The target is an F5/8 type C domain-containing protein from an unclassified Cetobacterium, and the sequence used here may be a single domain of it. Its binding site combines a stretch of strand surface with the neighbouring loops and short helices.

Target sequence: MKKLLLGLMLFYCAAYAKNEDVINMSASIESSLDISVSTNSIDFGNLRGQSGDLKKPFTVTLEDLQATDATRAKIILPTDTFLENNVKSSGKKTKIEVFVSTDGTGWHQSLKNQISFKNGRAEVPFFAFIPQETLRQINLNEYATGSYSGSFTIRTEYDK

The starting design is a 75-residue helical minibinder: MPPLSPEDEAAFQRVKAAFKKHGVPMSEMKDSESLREGLKAAMPEDEEYRYALMFRLMSAPGRLDNFLAHLRAAA

Backbone model:
Amino acid sequence: MKKLLLGLMLFYCAAYAKNEDVINMSASIESSLDISVSTNSIDFGNLRGQSGDLKKPFTVTLEDLQATDATRAKIILPTDTFLENNVKSSGKKTKIEVFVSTDGTGWHQSLKNQISFKNGRAEVPFFAFIPQETLRQINLNEYATGSYSGSFTIRTEYDK
Amino acid sequence: MPPLSPEDEAAFQRVKAAFKKHGVPMSEMKDSESLREGLKAAMPEDEEYRYALMFRLMSAPGRLDNFLAHLRAAA
């Protein structure tokens, strides 16, 4: 009895020995890059009777108080942005695609990159467009009447 | 049928190659909706390119219709 108990005590002590342990580490770096817009609402108004591209201006502002002359950012816009009408429509279209670019010429970029900062700030002009082909189709009654609405999200990140 | 501009010719050759590779029927390209569907099927990873192409084609009189006519003629 005593010898068996002593053997169990020694075995039990050895079984609890550790030769390694864990140190957990964490850290964070706050982003100094902020984004804002000149408006949170764009109203295209009544689309019937319009001709040519219908465009509405807005400005995206980036702020980074820690930006240097070498700091670069980009603005990321989603593709496939629509104004939608929820009414049931017999054979008529109910989605109006909205395009976003810095201008209305050539190949448009939905992404603006290599944005530099002046005094910790950058202002980037954009337009939201309903193209003339869509307006032509609206004037030919190819779209359902009623209210159209939608939204899109603008993001920013540092550009390499 | 009017000839494509240099920019639209380059896009046409790229789209034609992608449509042939992925079996998208160019003879069915009749409007903006059919073109959007065809581009998604043939160029699923090229979201920014598809967006820019559709915007360009829809932003000038007759540009979309001419592009579609060239696709159908190449079918």

All structures and outcomes described here are computed predictions, and none comes from a laboratory measurement.

The binder meets the target mainly through its third helix. Binder residues Y51, M54 and F55 lie against the target's strand residue F99, while Y49, A52, L53 and R56 gather around the target's loop residue W107, joined by E7 and A11 from the first helix. The end of the third helix and the loop after it reach the target's P131, Q132 and E133. Each variant is built on the running best, initially the starting design, and every mutation is in the binder.

The first variant combines S32A and F55M. S32, in the second helix, only grazes the target's Q137, whereas F55, in the third, rests against its F99, H108 and F129. In terms of binding the target, the pair presumably leaves the binder on par with the running best, and neither mutation is kept. A32 has no lasting contact. M55 retains F99 and F129 and trades H108 for S101, T105 and G106, which suggests that a flexible hydrophobic chain can stand in for the ring. Elsewhere, the binder's K40 and E48 form salt bridges with the target's D80 and K112, while E48 loses a hydrogen bond to S110.

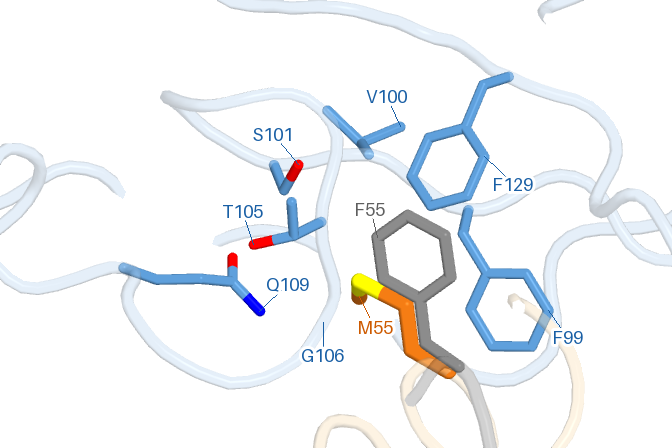
F55M is shown with the old side chain in gray, the new one in orange and target residues, including F99, S101 and F129, in blue. Throughout, dashed lines are the polar contacts of just the one model drawn; the text follows the consensus of the predictions, so the two can differ.

Next come E7M, E47L and F55L. E7 lies against the target's W107, E47 hydrogen-bonds to its T79 near the like-charged D80, and F55 sits on F99 and F129. For this variant, binding probably deteriorates. The model finds no reliable placement for the binder, so there are no new contacts to read. Leucine cannot supply the hydrogen bond of E47, which is one possible cost among the three changes.

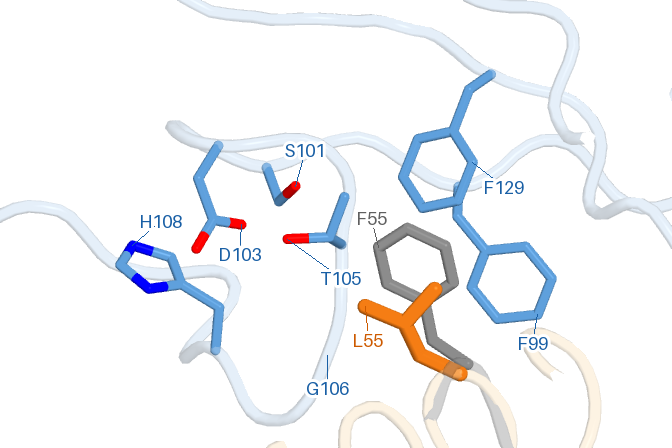
F55L is shown with the target's F99, H108 and F129.

A11I enlarges a small side chain facing the target's W107. Its partner, Y51F, removes the hydroxyl from a tyrosine that touches T79, F99 and S110 and hydrogen-bonds to the backbone of V100. The binder is likely looser than the running best, and its position on the target is uncertain. Crowding at W107 or loss of the hydrogen bond could each account for this.

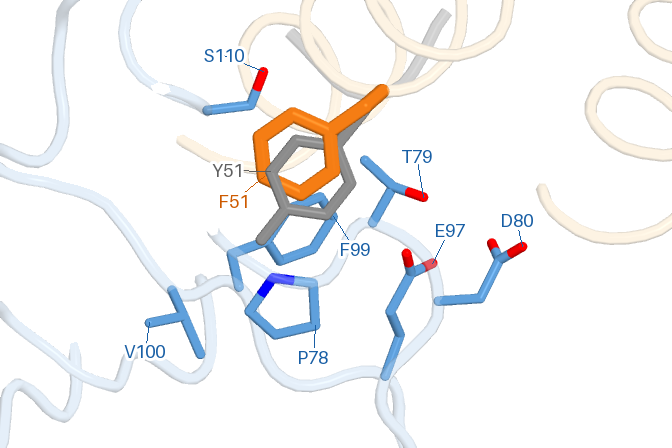
Y51F is shown with the target's T79, F99, V100 and S110.

Y49I and F55H replace two aromatic residues of the third helix, one resting on the target's W107 and the other on its F99, H108 and F129. Against the running best, predicted binding is worse, and no dependable complex emerges. Isoleucine lacks a flat face to offer tryptophan, and histidine brings polarity to a greasy patch, so either could be responsible.

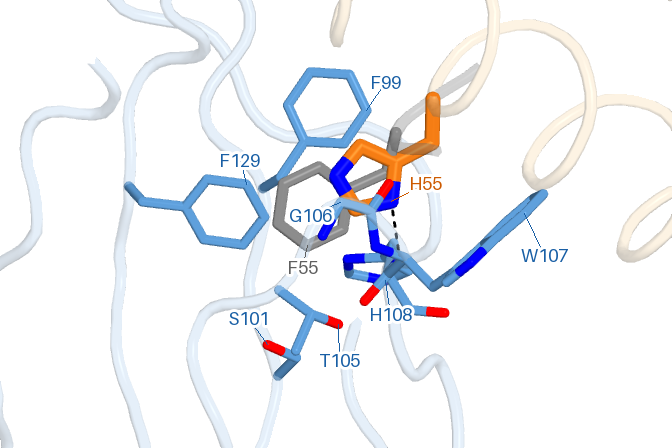
F55H is shown with the target's F99, H108 and F129.

K40R alters a second-helix lysine that just brushes the target's D80, and F55K puts a positive charge in place of the ring beside F99 and F129. These mutations presumably make the binder inferior to the running best. The model cannot settle on an arrangement, but burying a lysine among aromatic rings is a plausible penalty.

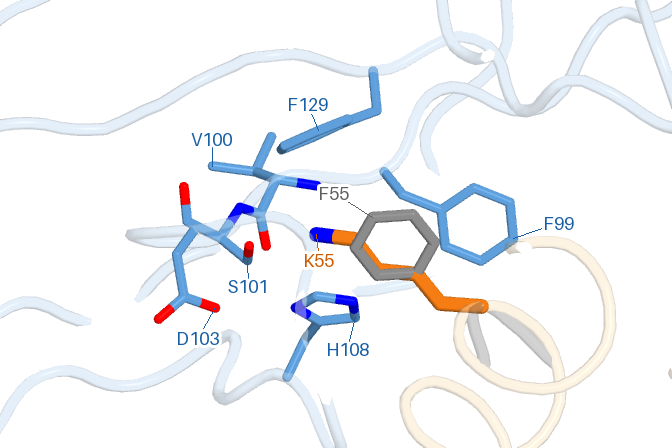
F55K is shown near the target's F99 and F129, with the variant superimposed on the earlier design's pose.

Another variant carries E7F, E47K and F55R, changing residues that contact the target's W107, T79 and F99, respectively. Here binding probably weakens, again without a trustworthy pose. Lysine at position 47 might be expected to suit the nearby D80, but any such benefit does not rescue the combination. As with F55K, a charge at position 55 may be hard to accommodate.

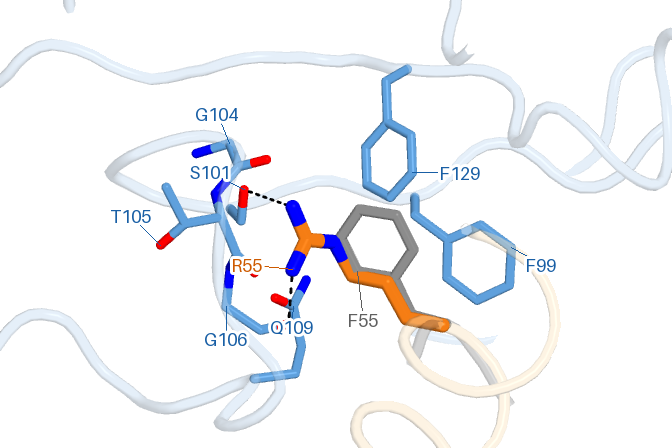
F55R is shown with the target's F99, S101 and F129.

M54R, F55M and G62F are then tried together. M54 and F55 both lean on the target's F99, while G62, in the loop after the third helix, has no regular contact. The binder is likely far tighter than the running best and takes its place, with all three mutations carried forward.

R54 still lies along F99 and adds a salt bridge to the target's E97, which the binder's R36 gives up. Arginine seems well suited here because its hydrocarbon stem can cover a ring while its charged tip reaches an acid. M55 touches F99, S101, T105, G106 and F129. F62 rests against the target's R136, and its backbone hydrogen-bonds to E133. Since F55M brought no apparent gain alongside S32A, the advance probably owes more to M54R, G62F or the combination, though no variant separates them.

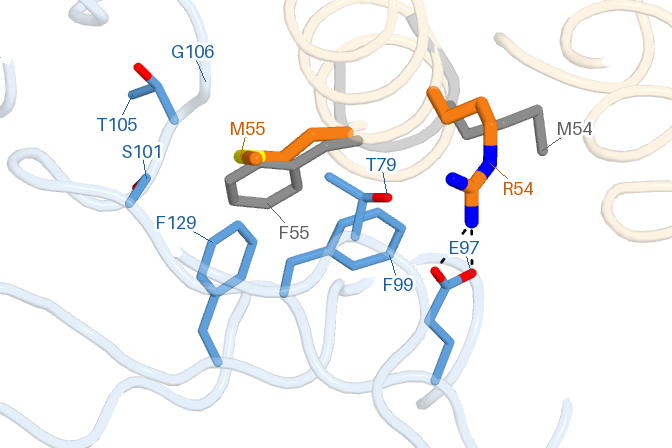
M54R and F55M are shown with the target's E97, F99, S101 and F129.

On this new background, Y49F and A52S each change a residue lying against the target's W107, removing a hydroxyl from one and adding a hydroxyl to the other. Compared with the running best, the predicted result is worse. Both F49 and S52 still touch W107, and the binder's K40 gains a salt bridge to D80, so the contacts do not explain the decline.

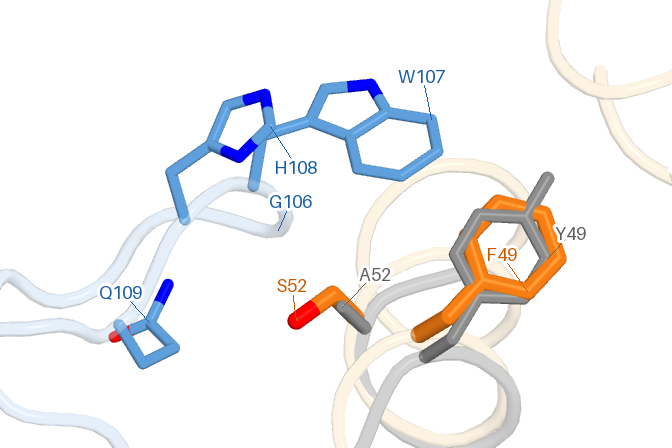
Y49F and A52S are shown with the target's G106 and W107.

L53M and R56M place methionines at two other third-helix positions bordering the target's W107. In terms of binding, they presumably leave the binder far inferior to the running best. No convincing pose remains. Leucine's branched shape may matter at position 53, but the effect of R56M cannot be separated from it.

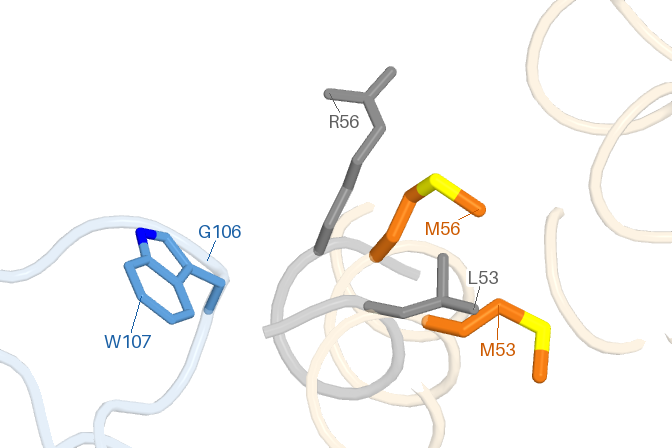
L53M and R56M are shown with the target's G106 and W107.

R36K shortens a second-helix residue that skims the target's D80 and F82, and A52S again alters the alanine next to W107. For this variant, binding probably stays about the same, and the running best is retained. K36 forms a salt bridge with D80, and S52 hydrogen-bonds to the backbone of G106, while the binder's E7 loses a hydrogen bond to W107. The gains may simply be offset, since polar groups must shed water to pair up.

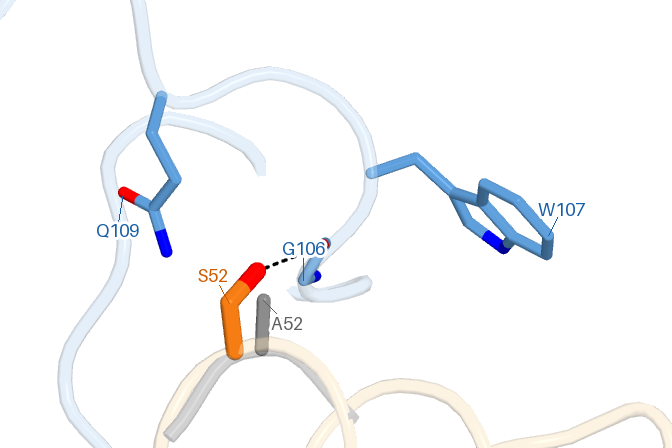
A52S is shown with the target's G106, W107 and Q109.

L53A trims the leucine beside the target's W107, and M55Q makes a polar residue of the methionine spanning F99, S101, T105, G106 and F129. The binder is likely much looser than the running best. A53 still reaches W107, although E7 loses its hydrogen bond there. Q55 keeps F99 and F129 and hydrogen-bonds to S101, but no longer touches T105 or G106. Reduced hydrophobic burial at either position is a reasonable explanation.

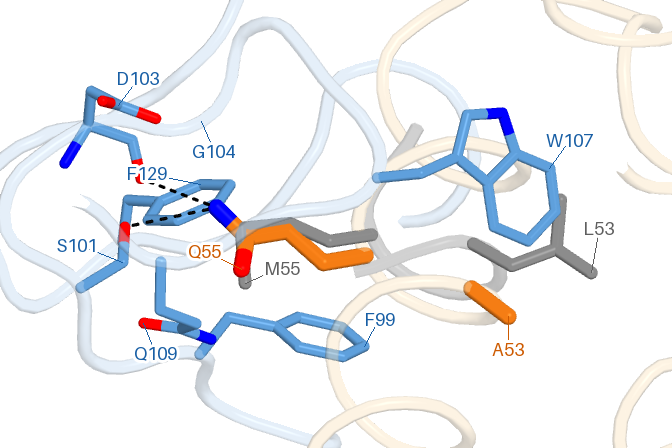
L53A and M55Q are shown with the target's F99, S101, W107 and F129.

R36L removes the charge from the arginine on the fringe of the target's D80 and F82, and P61S replaces a loop proline resting on its Q132. Relative to the running best, predicted binding is far worse. L36 scarcely meets D80, S61 hydrogen-bonds to Q132, and K40 pairs with D80. These contacts do not account for so large a drop. One possibility is that proline's rigidity helps position the neighbouring F62.

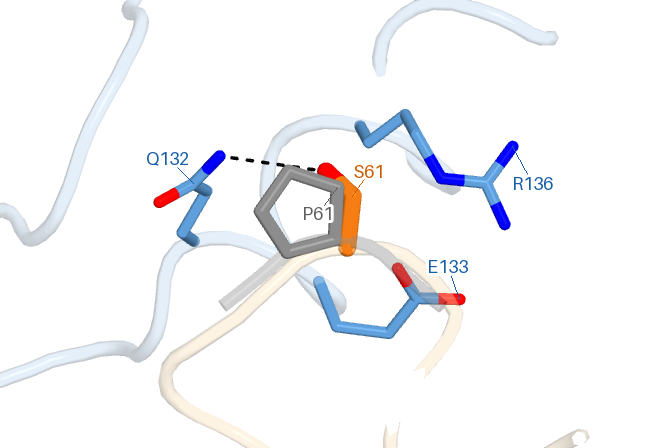
P61S is shown with the target's Q132, E133 and R136.

L35F changes a second-helix residue with no persistent target contact, while R56V shortens the arginine lying against the target's W107. Together they presumably make the binder superior to the running best, and both are carried forward. V56 touches G106 as well as W107, though the binder's M58 loses a contact with F99. A compact hydrophobic side chain may fit this loop more closely than a long charged one. F35 remains off the interface, but could contribute through the binder's own packing.

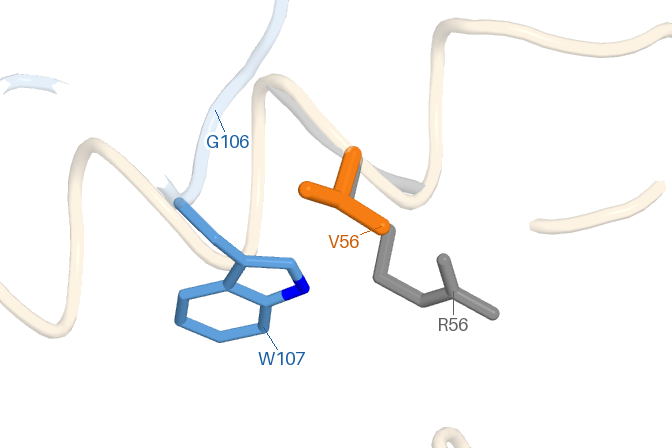
R56V is shown with the target's G106 and W107.

R36K and A52S return, now with M43F. R36 lightly touches the target's F82 and E97, A52 sits against G106 and W107, and the loop residue M43 has no stable contact. For this variant, binding probably deteriorates sharply. K36 again pairs with D80, S52 hydrogen-bonds to the G106 backbone while touching W107, and F43 stays clear of the target. Because R36K and A52S were roughly neutral together before, M43F may disturb the binder's fold. However, the background now includes F35 and V56, so the cause is not isolated.

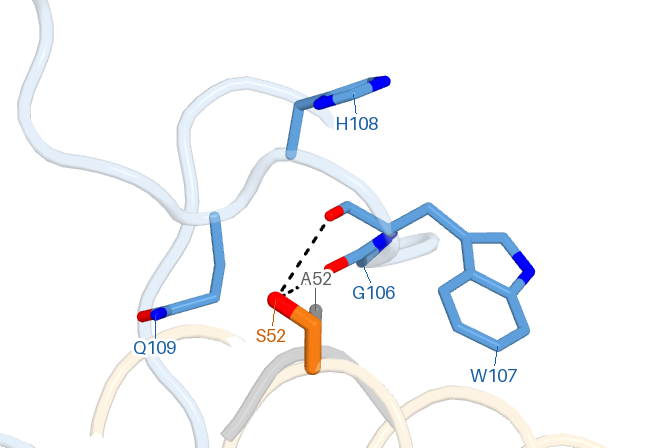
A52S is shown with the target's G106, W107 and H108.

E7S, K40R and E48Y change three charged residues. E7 hydrogen-bonds to the target's W107, K40 is in slight contact with its D80, and E48 forms a salt bridge with its K112. The binder is likely far looser than the running best, with no reliable docked structure. Serine may be too short to reach W107, and tyrosine cannot replace the charge that pairs with K112.

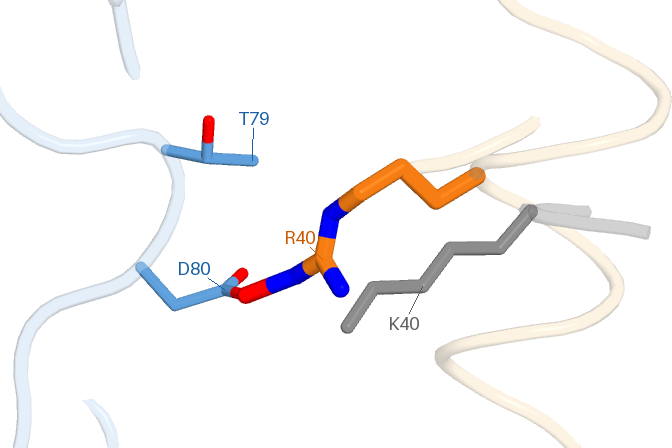
K40R is shown with the target's T79 and D80.

Y51Q, A52S and R54Y all fall in the third helix. Y51 touches the target's T79 and F99 and hydrogen-bonds to the V100 backbone, A52 meets G106 and W107, and R54 links E97 with F99. Against the running best, the prediction is much worse, and the binder's placement is unresolved. Giving up both the ring at position 51 and the charge at position 54 plausibly undermines the contact around F99.

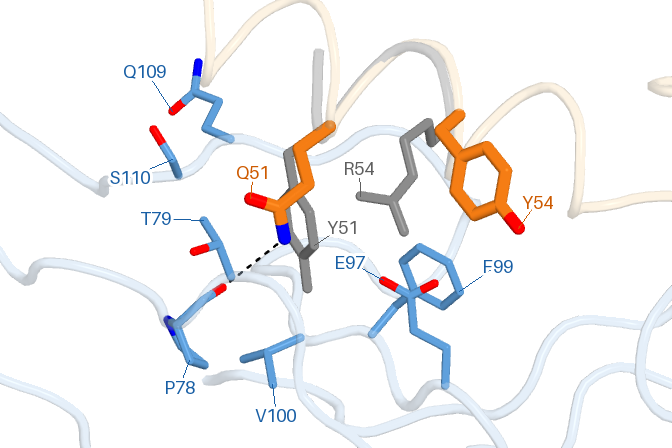
Y51Q and R54Y are shown with the target's T79, E97, F99 and V100.

The best design overall carries L35F, M54R, F55M, R56V and G62F. It has a confidently modelled interface and is predicted to bind far better than the starting design.

Final sequence: MPPLSPEDEAAFQRVKAAFKKHGVPMSEMKDSESFREGLKAAMPEDEEYRYALRMVLMSAPFRLDNFLAHLRAAA

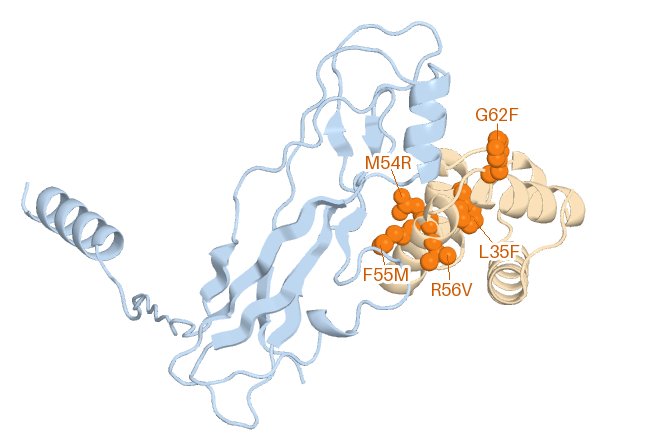
The final complex is shown with the target in pale blue, the binder in pale orange and the side chains that differ from the start as orange spheres.

For this target, the predictions favor a helix that covers both F99 and W107. On the F99 side, they favor binder Y51 for its ring and its hydrogen bond to V100, R54 for reaching E97, and methionine or phenylalanine at position 55. Around W107, they favor Y49, a small residue at 52, leucine at 53 and a compact hydrophobe such as valine at 56. At the edges, the preferred design keeps binder E7, E47 and E48 paired with the target's W107, T79 and K112. Binder M58 and F62 hold E133 through backbone hydrogen bonds, while F62 and D65 meet the target's R136.

The predictions argue against polar or charged residues at position 55, replacing Y51 or L53, and stripping away the edge glutamates, and they suggest caution at the binder's loop residues M43 and P61. Because these mutations were all tried in groups, each preference is an inference. An added hydrogen bond or salt bridge is no guarantee of better predicted binding, particularly when it comes at the expense of close hydrophobic packing.